# Tuning a minibinder against enamine/imine deaminase

The surface that this binder covered on enamine/imine deaminase was mostly one helix, with a loop from near the start of the chain alongside it. Prolines and methionines gave the helix a nonpolar patch, bordered by glutamates.

Target sequence: MAITLVNPSGLPEIGAYRQVSVATGSKLVFIAGQVAWDAEGTTVGAGDLAAQVEQCYVNVGTALGAVGGTFEDVAKLTVYVVDWTPEKMPQFMEGVTRAAARLGTTPVAPGTLVGVAALDIPDHLVEVEATAVLDS

Starting binder, 71 residues: MSEEEREERKKRFVEIAKEIIDRYEDLAEEDENARNLIKDLLSFLEHYGRQYGIDSDEYKDLLRRAKKFKN

This is the structural model for those sequences.
């Protein structure tokens, strides 16, 4: 039980994520930003934001698994989306929902989403960066 | 942002939201993940629509369809 999630009074209650996470544990885990690629480095879901979001979240799950964690151990997410506009939010939500089905848990850690001009290559539309805490 | 760009984004938002509700509406009757997606989308539809003044018949229809899953 490394993570306690809090929605304080005075901030809106958002279903998609929690406002605060309180993490306790002996290991800090920093996961490189994940872009929408497979193990061979080939883009997954070209031109498809929801598919790329799904793959980025699955890739974060893969990184967590390698160190004995799951998305329940994530304290913070940061999402970078190329040319973000609010009307893309439903596609983002769909991608996260599809990832949650594959991961077996709903990613609800506090999140930051910001628009960027570009990522590492033009085919990549989204990048997801995670920090987690493990008990030991 | 120009008035023309603003109107295009409103239309695109409604189009995208419709595609997702069409795809998940039936599944949401029995799948918790799909239901949660529509509930979260409803919250965003209300916020975005109110903030940007969306009142088309299609938008109102999407609200009605999504609200079936609120309870």

Every structure and binding effect here was computed by a predictive model, and none was measured.

At the start, binder helix 1 ran along the target helix, pairing Arg9 with target Glu87, and Arg23 and Tyr24 with target Glu94. Between them, Phe13, Ile16 and Ile20 gathered around target Pro90. Binder helix 2 laid Leu37, Leu41, Phe44 and Tyr48 across the nonpolar patch. Each round made one change to the best binder so far, called the template.

## Round 1: aspartate 40 to asparagine

Asp40, on binder helix 2, rested against Ala16 of the target loop. Changing it to asparagine left the binder's predicted hold about as it was. The amide added a contact with target Gly15 and a hydrogen bond to the Ala16 backbone, but an exposed hydrogen bond may only replace one with water. The change was not kept.

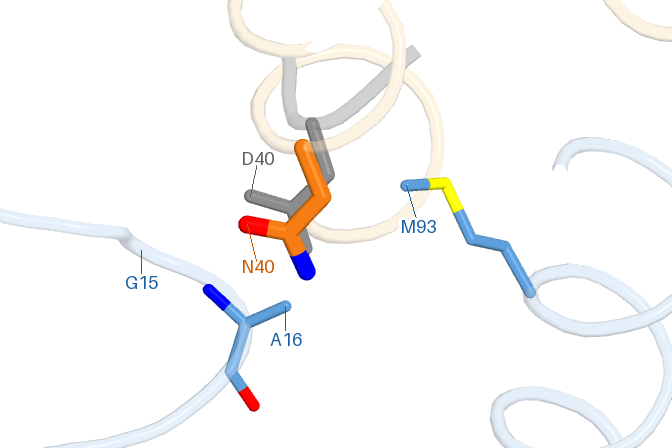
Aspartate 40 (gray) to asparagine (orange), with target Gly15, Ala16 and Met93 in blue. These views use one predicted model apiece and draw its polar contacts as dashes; the text goes by what most predictions agree on, which may be fewer bonds.

## Round 2: leucine 41 to phenylalanine

Leu41, on helix 2, sat against target Pro90. The prediction flagged phenylalanine here as a possible affinity loss. The binder could no longer be placed reliably, perhaps because the rigid ring needed more room than the interface offered. Leucine stayed.

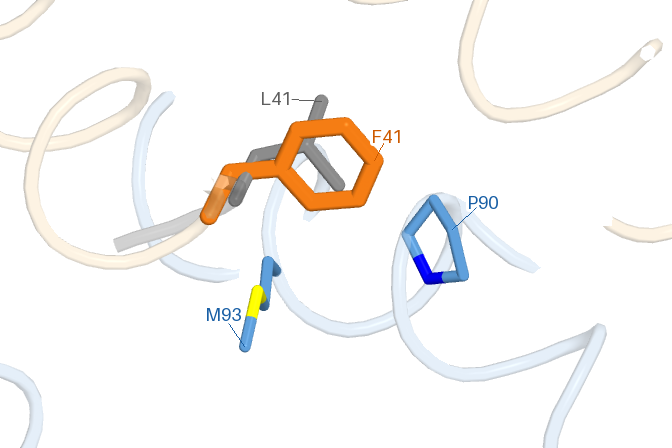
Leucine 41 to phenylalanine, beside target Pro90 and Met93.

## Round 3: serine 43 to glutamate

Ser43, on helix 2, had no lasting contact with the target. Following its change to glutamate, the target was predicted to be bound better than by the template. Glu43 hydrogen-bonded to the backbone of target Gly15, so the longer side chain probably reached a loop amide that serine could not. This became the template.

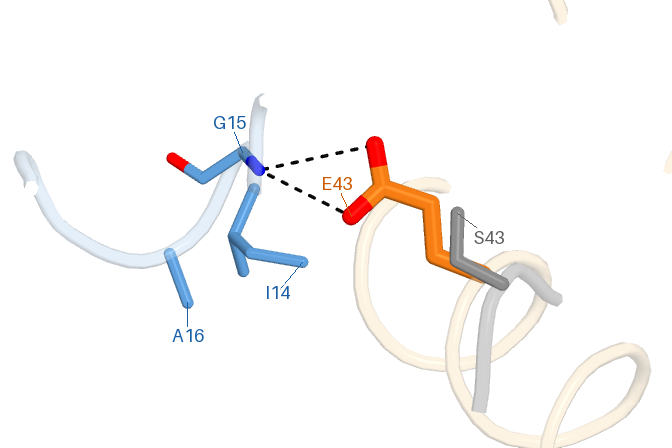
Serine 43 to glutamate, with target Ile14, Gly15 and Ala16.

## Round 4: arginine 12 to lysine

Arg12, on helix 1, leaned on target Glu87. The model suggested that lysine left affinity about where it was. Lys12 found no steady partner, and binder Ile16 also lost Glu87, while Leu41 picked up target Met93. These shifts may have offset each other, and arginine was retained.

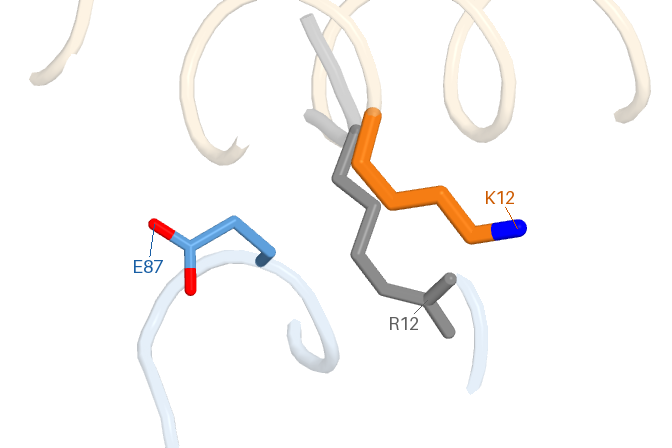
Arginine 12 to lysine, near target Glu87.

## Round 5: phenylalanine 44 to methionine

Phe44, on helix 2, covered target Pro86, Met89 and Met93. Relative to the template, methionine seemed in the prediction to strongly disfavor complex formation, and no dependable arrangement of the chains emerged. A slim, flexible side chain probably could not replace the broad ring on this patch, despite being nonpolar too. The change was dropped.

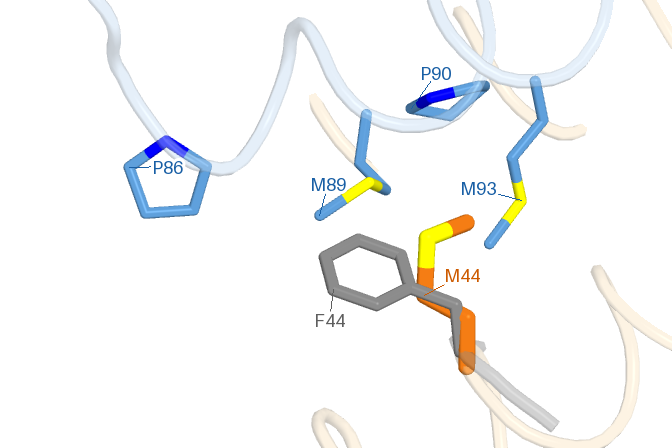
Phenylalanine 44 to methionine, with target Pro86, Met89, Pro90 and Met93.

## Round 6: isoleucine 16 to valine

Ile16, on helix 1, touched target Glu87, Pro90 and Gln91. Where valine replaced it, predicted affinity was roughly preserved. Val16 kept Pro90 and Gln91, while binder Arg9 traded packing against Glu87 for a salt bridge with it. Isoleucine's extra carbon apparently mattered little, and the template stood.

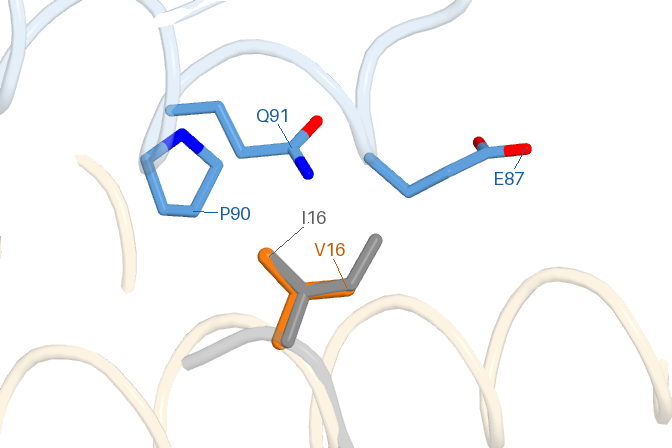
Isoleucine 16 to valine, with target Glu87, Pro90 and Gln91.

## Round 7: alanine 66 to arginine

Ala66, on helix 3, made no steady target contact. Arginine left the modelled grip on the target much the same as the template's. Arg66 did not engage the target either, which likely explains the result. Elsewhere, binder Asn33 gained a hydrogen bond to target Thr106, and Asp40 and Leu41 reached target Gly15 and Met93 respectively, with no evident benefit. Alanine stayed.

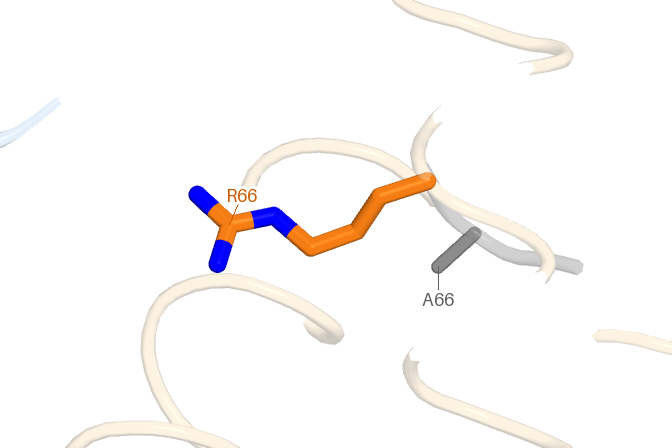
Alanine 66 to arginine, with the old binder laid onto the new pose and no target residue close enough to draw.

## Round 8: arginine 23 to histidine

Arg23, on helix 1, formed a salt bridge with target Glu94. Histidine drew a flag for a possible loss of computed affinity. Being shorter and mostly uncharged, it probably could not sustain the pairing, and it held no steady target contact. A salt bridge gained between binder Arg9 and target Glu87 did not compensate, so the change was discarded.

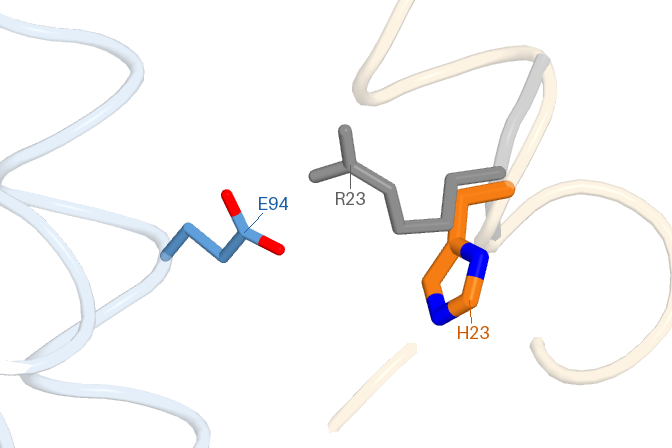
Arginine 23 to histidine, near target Glu94.

## Round 9: leucine 41 to tryptophan

Leu41, the helix 2 residue against target Pro90, was next changed to tryptophan. Following this, the target was expected to be bound far worse than by the template. The model settled on no trustworthy complex. With phenylalanine worse and the larger tryptophan much worse, crowding was the likely cause, and leucine remained.

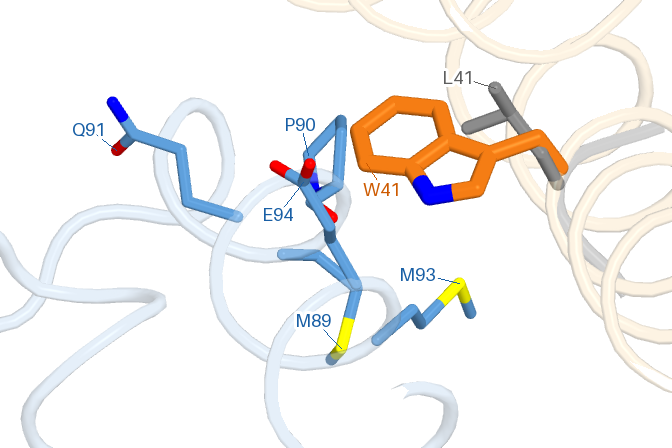
Leucine 41 to tryptophan, laid onto the earlier design's pose, with target Met89, Pro90, Gln91, Met93 and Glu94.

## Round 10: aspartate 40 to asparagine

Asp40 still lay against target Ala16, now in a template carrying Glu43. The model suggested that asparagine left affinity higher than before, and the change was carried forward.

Asn40 simply kept the Ala16 contact. Binder Arg9 gained a salt bridge to target Glu87, but that had also happened in rounds without improvement, so the contacts did not explain the gain. One possibility is that removing a negative charge helped once Glu43 sat a helical turn away, which would fit the neutral result in round 1.

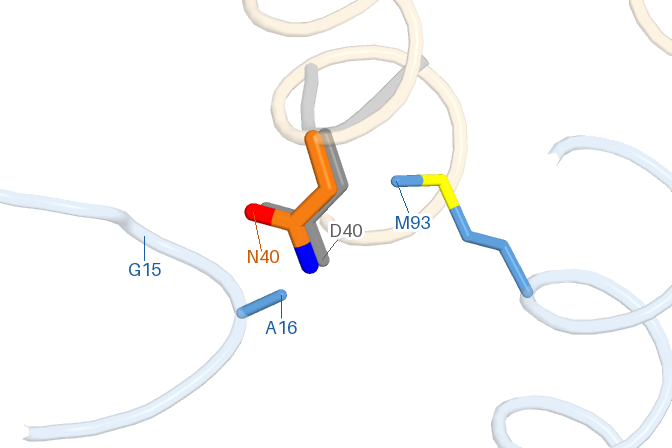
Aspartate 40 to asparagine, with target Gly15, Ala16 and Met93.

## Round 11: tyrosine 24 to alanine

Tyr24, on helix 1, lay against target Glu94 and hydrogen-bonded to it. Compared with the template, alanine appeared to weigh heavily against complex formation in the model. The binder's placement became uncertain, plausibly because a methyl group supplied neither the packing nor the hydrogen bond. Tyrosine was kept.

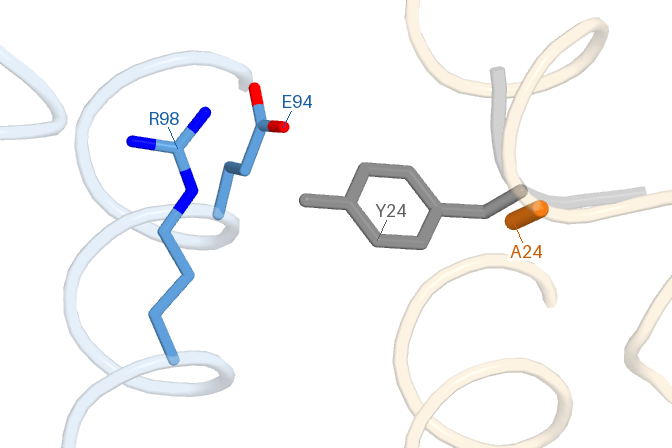
Tyrosine 24 to alanine, with target Glu94 and Arg98.

## Round 12: alanine 17 to valine

Ala17, on helix 1, only grazed target Pro90. With valine in its place, computed affinity was essentially preserved. Val17 made fuller contact with the proline, but other binder residues already surrounded that ring, so there may have been little left to bury. The template was unchanged.

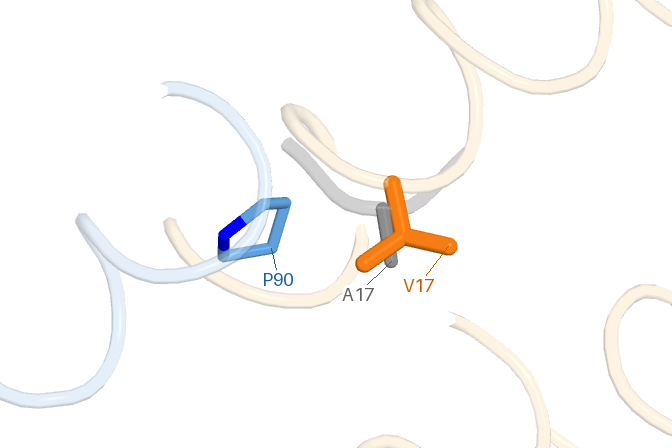
Alanine 17 to valine, beside target Pro90.

## Round 13: glutamate 30 to threonine

Glu30, on helix 1, had no regular partner on the target. Threonine left the predicted hold about as firm as the template's. It found no partner either, suggesting that this position contributed little to the interface, and it was not adopted.

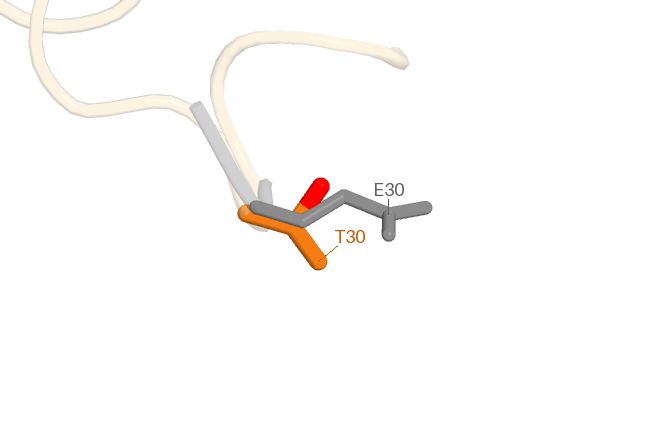
Glutamate 30 to threonine, with no target residue near enough to show.

## Round 14: asparagine 33 to arginine

Asn33, on helix 2, brushed target Thr97, Ala100, Ala101 and Thr106. The prediction flagged arginine as possibly neutral for affinity. Arg33 settled against Ala100 and Ala101, while binder Arg9 lost its salt bridge to target Glu87. The alanines offered no charge partner, which may be why the added contact brought no gain. Asparagine stayed.

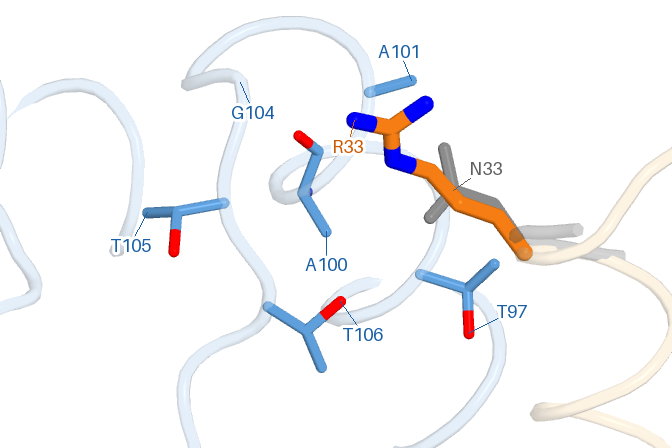
Asparagine 33 to arginine, with target residues including Thr97, Ala100, Ala101 and Thr106.

## Round 15: tyrosine 24 to phenylalanine

Tyr24 met target Glu94 through both packing and a hydrogen bond. After the change to phenylalanine, the target was predicted to be bound worse than by the template. The ring still touched Glu94, but the hydrogen bond was gone, as was the salt bridge from binder Arg9 to target Glu87. Since alanine had cost more, both ring and hydroxyl probably contributed. Tyrosine remained.

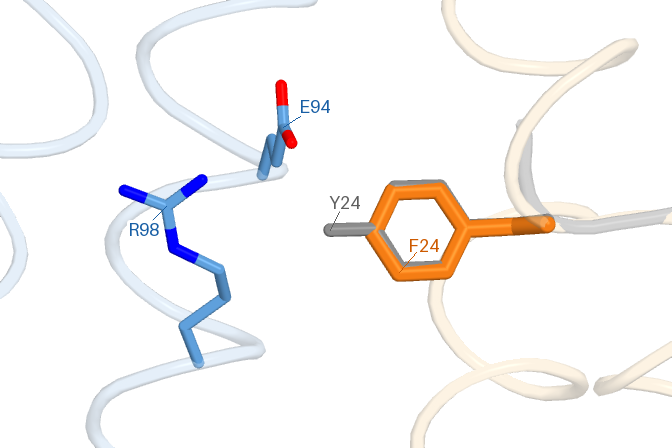
Tyrosine 24 to phenylalanine, with target Glu94 and Arg98.

## Round 16: isoleucine 16 to serine

Ile16 still contacted target Glu87, Pro90 and Gln91. According to the model, serine left affinity higher than before. Ser16 kept the Pro90 contact and hydrogen-bonded to Gln91 and the Glu87 backbone, although binder Arg9 stopped packing against Glu87. Trimming to valine had been neutral, so the hydroxyl seemed a likelier cause than smaller size alone. This became the template.

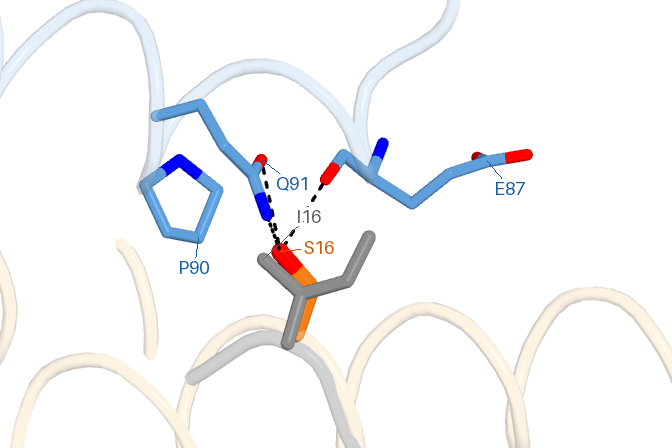
Isoleucine 16 to serine, with target Glu87, Pro90 and Gln91.

## Round 17: isoleucine 20 to tyrosine

Ile20, on helix 1, rested on target Pro90 and Glu94. Relative to the template, tyrosine was predicted to sharply disfavor complex formation. Tyr20 touched the same residues, so the contacts gave no explanation, though a large ring may have fitted poorly between the helices. Isoleucine was retained.

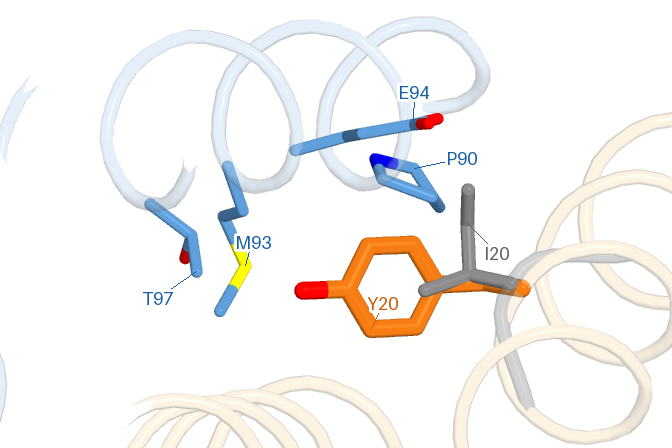
Isoleucine 20 to tyrosine, with target Pro90, Met93, Glu94 and Thr97.

## Round 18: phenylalanine 13 to isoleucine

In this template, Phe13 on helix 1 lay against target Glu87. Where isoleucine replaced it, predicted affinity climbed, and the change was kept.

Ile13 touched the same glutamate, but its neighbors shifted. Binder Arg9 reached target Pro86, Ser16 packed against target Glu87 while losing its hydrogen bond to Gln91, and Phe44 exchanged target Met93 for Pro90. The smaller side chain may have let the helices seat better, though no single contact could be credited.

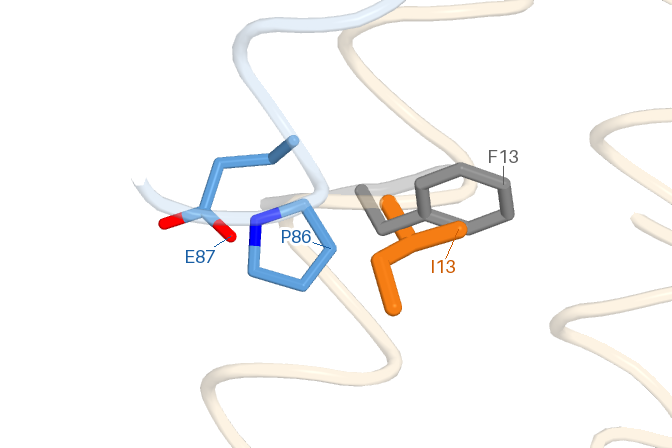
Phenylalanine 13 to isoleucine, with target Pro86 and Glu87.

## Round 19: arginine 12 to lysine

Arg12 now formed a salt bridge with target Glu87 as well as lying against it. Lysine left the modelled hold about the same as the template's. Lys12 kept the packing without the bridge, which was perhaps dispensable because binder Arg9 also paired with Glu87. Arginine stayed.

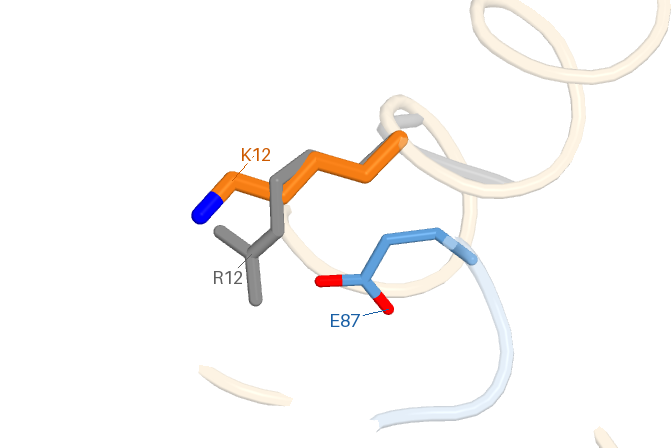
Arginine 12 to lysine, beside target Glu87.

## The resulting design

The best design came from round 18 and carried serine 43 to glutamate, aspartate 40 to asparagine, isoleucine 16 to serine and phenylalanine 13 to isoleucine. It was predicted to bind far better than the starting binder, with a confidently modelled interface.

Final sequence: MSEEEREERKKRIVESAKEIIDRYEDLAEEDENARNLIKNLLEFLEHYGRQYGIDSDEYKDLLRRAKKFKN

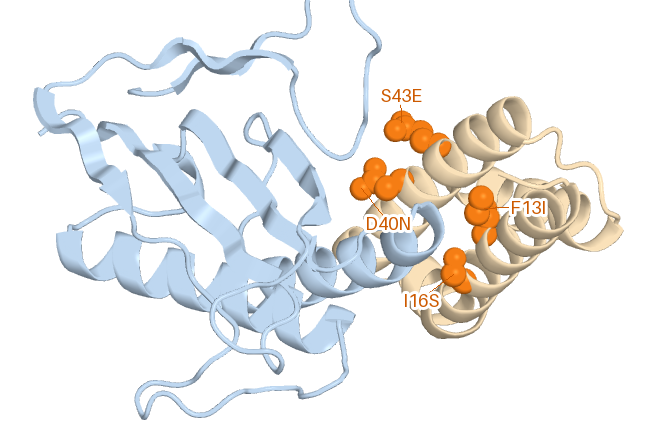
The whole final complex, with the target pale blue, the binder pale orange and side chains that differ from the start as orange spheres.

## What this target wants from a binder

The predictions favored a closely fitted nonpolar center over target Pro86, Met89, Pro90 and Met93. That meant an aromatic ring at binder position 44 and medium-sized aliphatic side chains at 20 and 41. Binder Leu37 and Tyr48 flanked this center but were never varied.

Around it, the predictions favored specific polar partners. Target Glu94 was best served by arginine at 23 and tyrosine at 24, hydroxyl included. Near target Glu87, which paired with binder Arg9 and Arg12, a small hydrogen-bonding serine was preferred at 16, and isoleucine over phenylalanine at 13. At the target loop, the preference was for glutamate at 43 reaching the Gly15 backbone and, with that in place, neutral asparagine at 40.

The changes to avoid, by these predictions, were bulky aromatics at 20 or 41, loss of the ring at 44, and removal of the salt bridge or hydrogen bond to target Glu94. The substitutions tried at binder positions 12, 17, 30, 33 and 66 made little predicted difference, even when they added contacts.